User: A leucine near the end of a target strand lies at the heart of this site. The target is a segment of 1-deoxy-D-xylulose 5-phosphate reductoisomerase from Enterobacterales, and the binder is a 91-residue minibinder.

Target: MKQLTILGSTGSIGCSTLDVVRHNPEHFRVVALVAGKNVTRMVEQCLEFSPRYAVMDDEASAKLLKTMLQQQGSRTEVLSGATSRLRYGSA

Starting binder: SEYEEAWEEYQELLKKLAKKLGVDPSDMAFVIIARIGPDGKLDFDDDDYEDGKFLYFGDDGEEILPSPFVSDEIILAAKRSALDVLKIMLQ

Backbone model:
């Protein structure tokens, strides 16, 4: 059973990745979902996949996500933190 | 180099998270979905992507990348992003 952490989960490719998870529950489980700013889609994904963690890029997005998930009875732990300070060093 | 140090730290933190979750470290994997912007920076934004993307699994030393022309620098940046997420989840 693969324990997946998915960065970029709310984009179109992320949704397609989660479609594979949805159809293969014997092989994949979501540990964490990570997104930048799409709180609405992150709420939907967390309610469906029940990850242990959800990470948003900033505190404001994380606070809103936490509120919306708590209102839906989700136990997903919501965290925040900048995840995109990396650069590959081309001139 | 700081990339080599980030890789060693990634492996250490992956093992710590696996222990916290009660799962085998070899079952842990990251799926990294990002675009490469005009400045060469990785963007994990959840808006629609039309360019640059890659997929990474860091569970057993094998890596699956959707773009065969991704440089080693981009691979290391993706692993560094996974490290940042691990630090957030372990705080």
């Amino acid at each position: 059973m693969k324990q997946l952490t998915i960065l970029g989960s709310t984009g179109s490719i992320g949704c397609s990745t989660l479609d594979v998870v949805r159809h293969n529950p014997e092989h994949f489980r979501v540990v964490a979902l990570v997104a930048g700013k799409n709180v609405t889609r992150m709420v939907e994904q967390c309610l469906e996949f029940s990850p242990r963690y959800a990470v948003m890029d900033d505190e404001a997005s994380a606070k809103l996500l936490k509120t919306m998930l708590q209102q839906q009875g989700s136990r997903t732990e919501v965290l925040s933190g900048a995840t995109s300070r990396l650069r590959y060093g081309s001139a | 180099s700081e990339y080599e140090e980030a890789w060693e730290e990634y492996q250490e933190l992956l093992k710590k998270l696996a222990k916290k979750l009660g799962v085998d470290p070899s079952d842990m994997a990251f799926v990294i979905i990002a675009r490469i912007g005009p400045d060469g920076k990785l963007d994990f934004d959840d808006d629609d992507y039309e360019d640059g993307k890659f997929l990474y699994f860091g569970d057993d030393g094998e890596e699956i990348l959707p773009s065969p022309f991704v440089s080693d620098e981009i691979i290391l940046a993706a692993k560094r992003s996974a490290l940042d997420v691990l630090k957030i989840m372990l705080q």

How do they fit together?

Reply: Nothing here is measured in a lab: structures and outcomes alike come from computer predictions. That leucine is the target's Leu7. The binder's first strand pairs with target Gln3, Thr5 and Leu7 through backbone hydrogen bonds, while binder Phe30, Ile32, Phe44 and Val85 gather around Leu7. The binder's two helices reach target Tyr53.

User: The first step changes the binder by D47E+D84N. How does that alter the interaction?

Reply: The predicted interaction is essentially unaltered, so the starting design remains the current lead. Binder loop residue 47 loses a faint contact with target Gly11, and helix residue 84 only grazes target Leu86 either way.

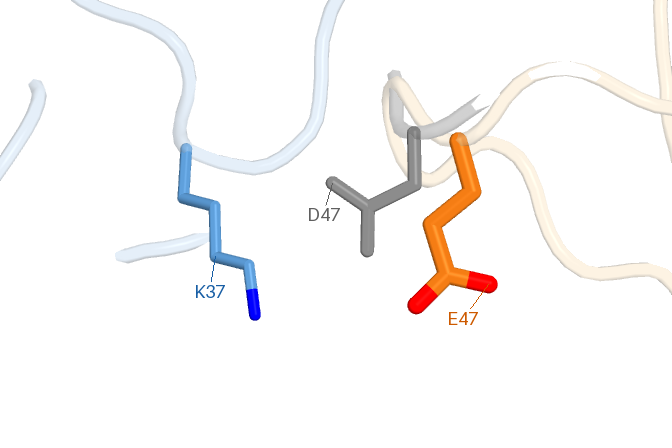
D47E is shown near target Lys37, with the old side chain gray, the new one orange and target residues blue. These views use one predicted model apiece and draw its polar contacts as dashes; the description keeps to bonds found in a majority of the models.

User: Can the I33L+G52T variant out-bind the current lead?

Reply: Yes, by prediction it can, and it becomes the current lead. Binder Leu33 preserves the strand pairing with target Leu7 and the contact with target Ile13. In a binder loop, Thr52 meets Ile13 where glycine had no side chain to offer, and binder Tyr49 joins it. Covering that hydrophobic residue plausibly helps, though neither substitution is isolated.

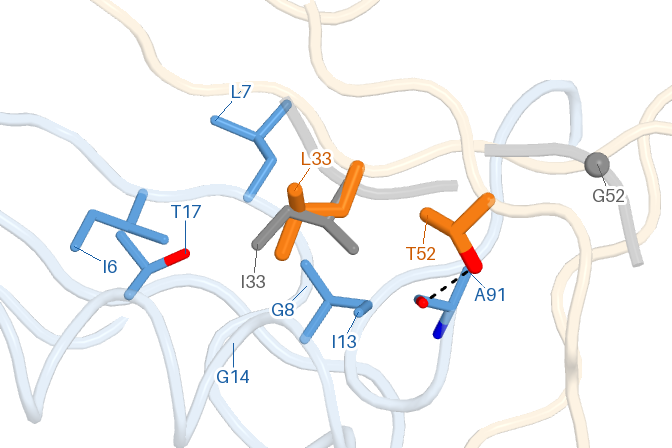
I33L+G52T is shown with target Leu7, Ile13 and Thr17.

User: Does D45N+D47E+S81A undermine what the current lead does well?

Reply: No, it is predicted to keep pace, and the current lead stays. Neither new loop residue holds the target steadily, and binder Ala81 gives up the serine's contact with target Leu86. Binder Asp48 gains a hydrogen bond to target Ser12 as binder Tyr49 leaves Ile13, perhaps an even trade.

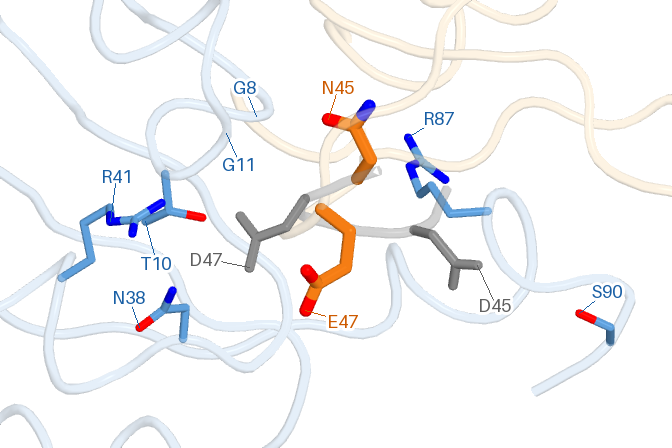
D45N+D47E is shown with target Thr10, Gly11 and Arg41.

User: What does K20V+D43E+I88V do to the interaction?

Reply: It leaves the modelled interaction about level and is not kept. Binder Val20 cannot make lysine's hydrogen bond to target Tyr53. The shorter Val88 retains target Leu79 but loses Val55, and Glu43 makes no lasting contact. New hydrogen bonds from binder Asp45 and Asp46 to target Gly11 and Thr10 may compensate.

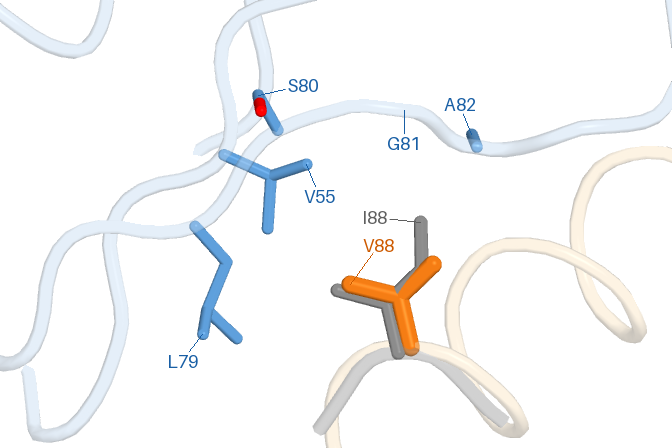
I88V is shown with target Val55, Leu79 and Ala82.

User: Could K20F+D27N bind more tightly than the current lead?

Reply: No, it falls short in the prediction. Binder Phe20 loses the hydrogen bond to target Tyr53, Asn27 keeps the aspartate's contacts, and binder Met28 slips off target Gln3. Since the valine variant lost the same bond and stayed level, that loss alone seems an insufficient explanation.

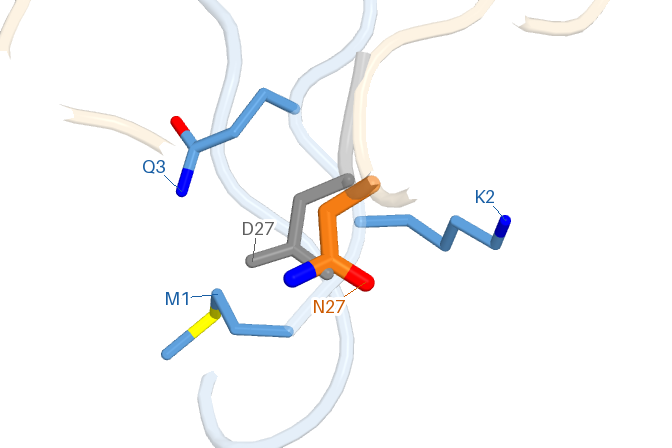
D27N is shown with target Met1, Lys2 and Gln3.

User: Does A78I+R80N cost the current lead anything?

Reply: Yes, it undermines predicted binding. Both positions lie in the binder's second helix, where Ala78 only brushed target Leu86 and Arg80 had no steady partner. Neither replacement engages the target. The contacts do not explain the drop, though both new residues favor helices less than the originals.

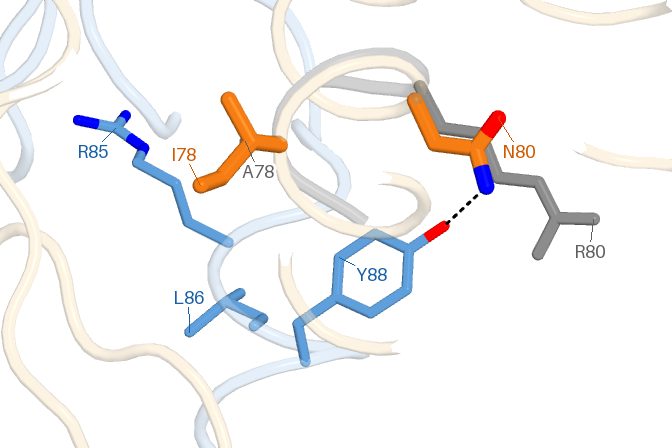
A78I+R80N is shown with target Arg85, Leu86 and Tyr88.

User: How does F30L+L33A+A34E change the interaction?

Reply: The predicted interaction is greatly diminished. On the binder's pairing strand, Leu30 and Ala33 keep their partners with smaller side chains. Glu34 newly reaches target Leu7 and Gly8, while binder Ile32 loses Leu7. Thinner hydrophobic packing and a charge beside Leu7 are both plausible causes.

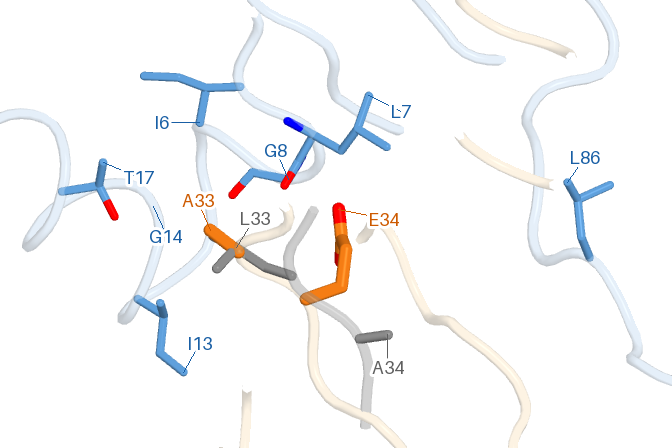
L33A+A34E is shown with target Leu7, Gly8 and Ile13.

User: Can K20F+V31W+D45Q outdo the current lead?

Reply: No, it is predicted to fall far short, with no reliable bound arrangement from which to read contacts. Binder Val31 normally pairs with target Thr5 and Leu7 and rests against Ile6. Tryptophan may be too bulky there, but the other substitutions could contribute.

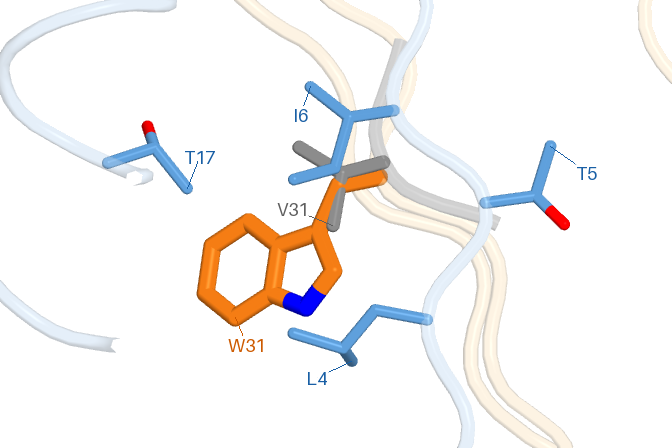
V31W is shown with target Leu4, Thr5 and Ile6.

User: Does T52D+F54L+I88L weaken the current lead's hold?

Reply: Yes, the modelled hold is weaker. Binder Asp52 adds a hydrogen bond to the backbone of target Ile13, but brings a charge beside its hydrophobic side chain. Binder residue 54 stays marginal, and Leu88 loses target Val55 and Leu79. Poorer packing may outweigh the polar gains.

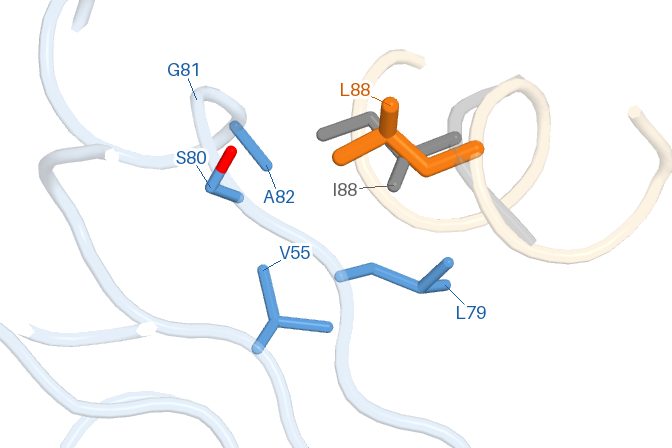
I88L is shown with target Val55, Leu79 and Gly81.

User: What is the effect of F30S+D46L?

Reply: Predicted binding is sharply diminished. Binder Phe30 lay across target Thr5 and Leu7, whereas serine scarcely reaches Thr5. Binder Leu46 only skims the region around target Gly11. Losing the ring's hydrophobic cover is the likelier cause, although the pair is not separated.

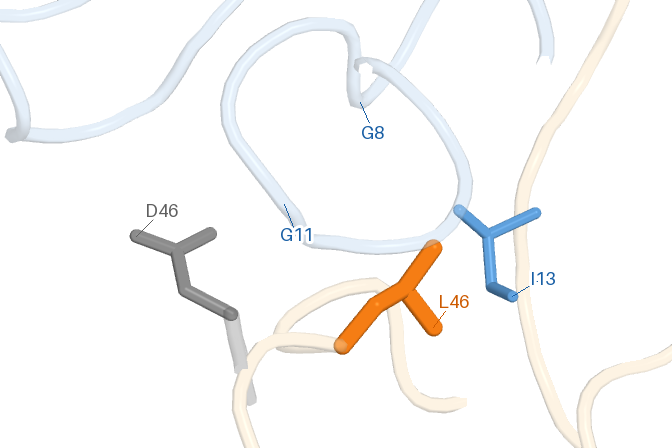
D46L is shown with target Gly8, Gly11 and Ile13, with the old binder laid onto the new pose.

User: Can D45N+Y49E beat the current lead?

Reply: No, the prediction is a tie, so the current lead stands. Binder Asn45 gains a hydrogen bond to the backbone of target Gly36, while Glu49 keeps target Ser12 but loses tyrosine's contact with Ile13. These loop changes may offset each other.

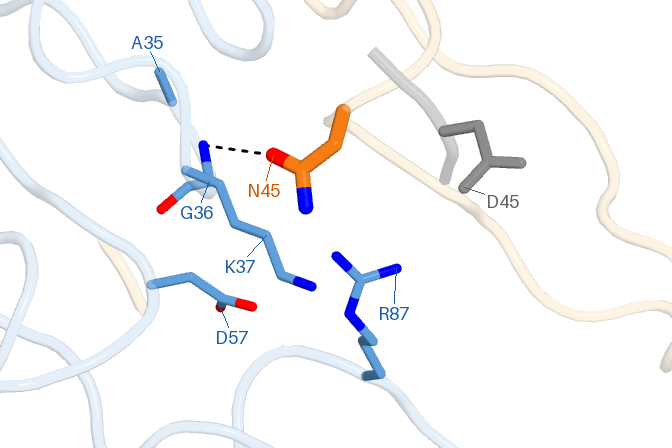
D45N is shown with target Ala35, Gly36 and Lys37, with the old binder laid onto the new pose.

User: Does A29L+S81A compromise the interface?

Reply: No, it keeps pace in the model without displacing the current lead. Binder Leu29 retains its pairing with target Gln3 and Thr5 and adds contact with Leu4. Binder Ala81 meets target Leu86 as serine did. The extra packing brings no evident gain.

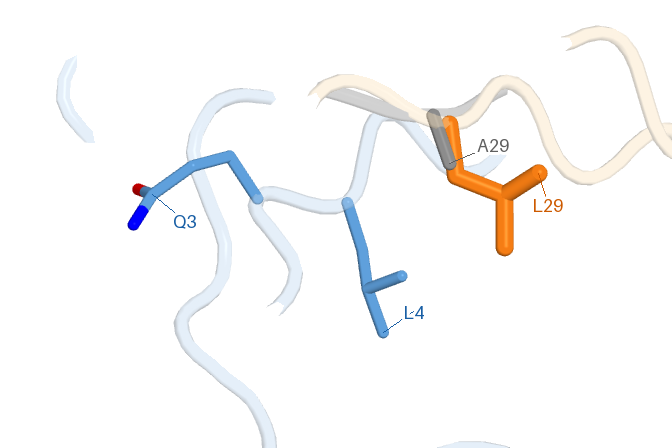
A29L is shown with target Gln3 and Leu4.

User: How does F30T+D46S+M89L affect the interaction?

Reply: The computed interaction is diminished. Binder Thr30 only brushes target Thr5 and Leu7, Ser46 remains peripheral, and Leu89 keeps methionine's contacts with target Ala32 and Tyr53. Binder Lys20 also loses its bond to Tyr53. Again, a smaller residue 30 accompanies a loss, suggesting that the ring matters.

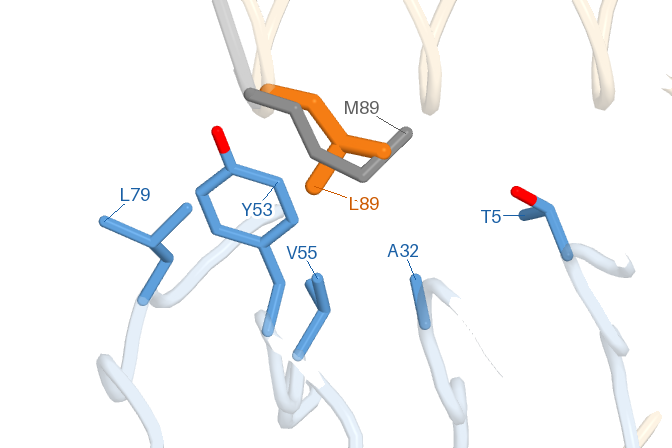
M89L is shown with target Ala32 and Tyr53.

User: Can A29L+L33I out-bind the current lead?

Reply: No, it is expected to tie and is not kept. Binder Leu29 again reaches target Leu4, and Ile33 holds target Leu7 and Ile13 as leucine did. Restoring isoleucine at no apparent cost suggests that G52T supplied the earlier gain.

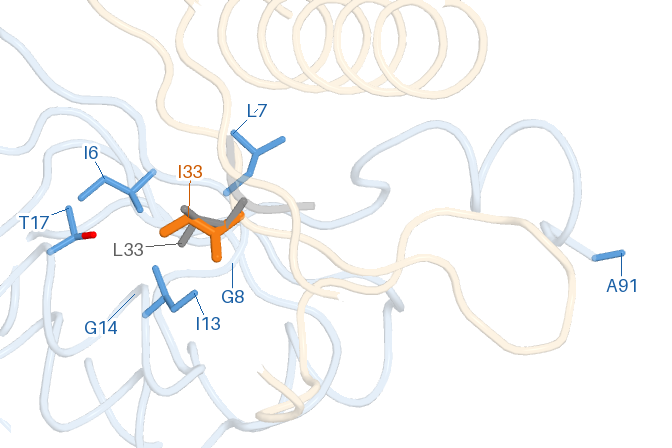
L33I is shown with target Leu7, Gly8 and Ile13.

User: Does Y49E+F69P+D84E undermine the current lead?

Reply: No, it is predicted to build on it, and becomes the current lead. Binder Glu49 keeps target Ser12 but loses Ile13, loop residue 69 stays clear of the target, and Glu84 shifts from target Thr83 to Leu86. Binder Leu33 and Ile74 gain target Gly8 and Tyr88, respectively. Proline may stiffen its loop, but no single substitution can take the credit.

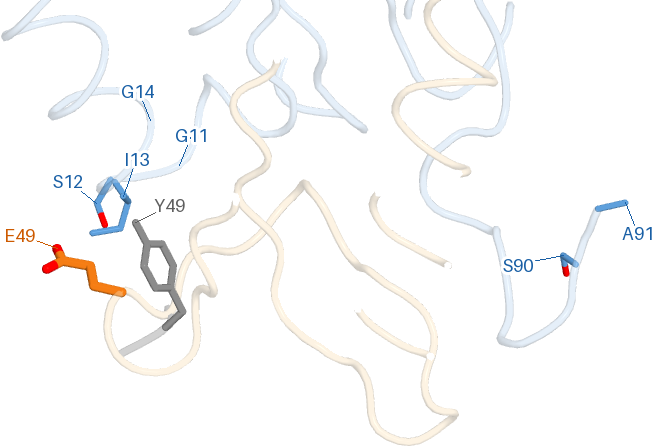
Y49E is shown with target Gly11, Ser12 and Ile13.

User: How does I88R+M89F alter the interaction?

Reply: It is greatly diminished in the prediction. Binder Arg88 hydrogen-bonds to the backbone of target Ser80 but abandons isoleucine's packing against Val55 and Leu79. Binder Phe89 spreads onto those residues, while binder Leu21 loses target Tyr53. This hydrophobic patch may tolerate the charge or the added bulk poorly.

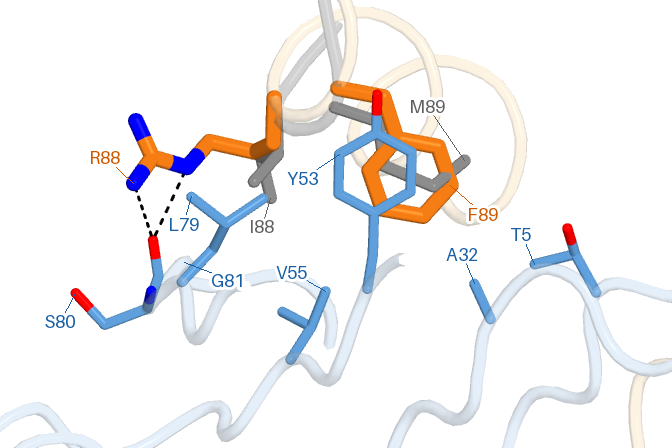
I88R+M89F is shown with target Tyr53, Val55, Leu79 and Ser80.

User: Can D43E+D46S surpass the current lead?

Reply: Yes, in the model it can, and it becomes the current lead. Binder strand residue 43 still has no steady contact, and loop residue 46 still only grazes target Gly11 and Ser12. The benefit looks indirect: binder Asp45 leaves target Gly36 and hydrogen-bonds to Thr10, while binder Tyr56 bonds to target Lys2.

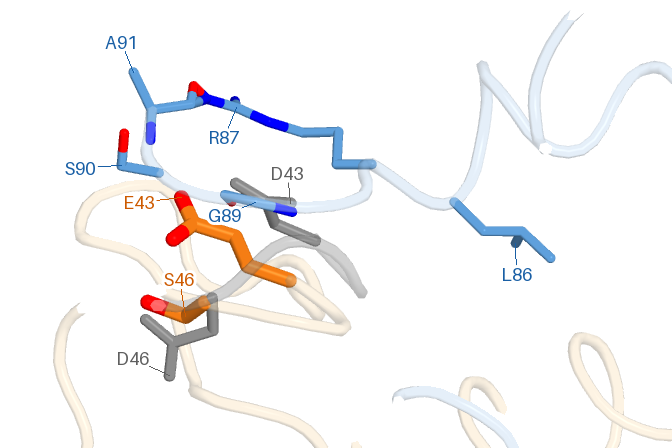
D43E+D46S is shown with target Leu86, Arg87 and Ser90.

User: Does A29V+D45N+D47E erode what the current lead does well?

Reply: Yes, it severely undermines predicted binding. Binder Val29 keeps the strand pairing and adds target Lys2 and Leu4, yet binder Tyr56 and Glu62 lose their links to Lys2. Binder Asn45 loses aspartate's hydrogen bonds to target Thr10 and, like Glu47, merely skims Lys37. D45N+D47E was tolerated before Asp45 held Thr10, so its cost may depend on context, though valine could also be responsible.

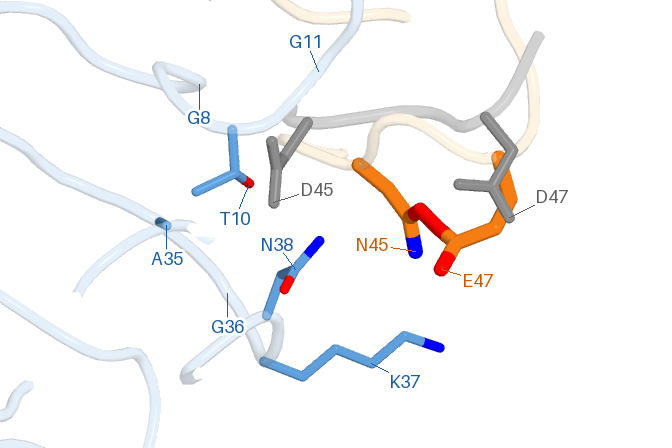
D45N+D47E is shown with target Thr10, Ala35 and Lys37.

User: Which design comes out best, and what does this target want?

Reply: The best carries I33L+G52T, Y49E+F69P+D84E and D43E+D46S. Its modelled interface is confident, and it is predicted to bind far better than the start.

Final binder: SEYEEAWEEYQELLKKLAKKLGVDPSDMAFVILARIGPDGKLEFDSDDEEDTKFLYFGDDGEEILPSPPVSDEIILAAKRSALEVLKIMLQ

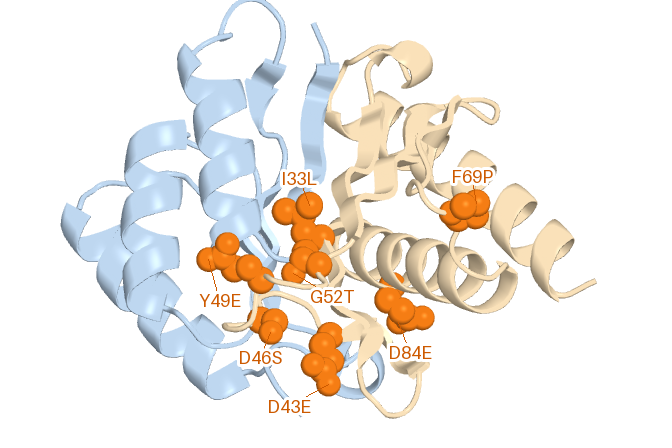
The final complex has the target pale blue, the binder pale orange and the side chains that differ from the start as orange spheres.

The predictions favor a binder strand paired with target Gln3, Thr5 and Leu7, carrying Phe30, a compact Val31, Ile32, and leucine or isoleucine at 33. Binder Phe44 and Val85 complete the hydrophobic cover of Leu7. Target Ile13 appears to suit a small uncharged partner such as Thr52, while target Val55 and Leu79 suit Ile88, with Met89 against target Tyr53.

At the edges, the favored design uses polar side chains: binder Asp45 with target Thr10, Glu49 with target Ser12, and Tyr56 and Glu62 with target Lys2.

With the caution that substitutions came in groups, the predictions argue against shrinking binder residue 30, putting tryptophan at 31 or phenylalanine at 20, adding charge at 34, 52 or 88, and disturbing Asp45 once it holds the target's loop.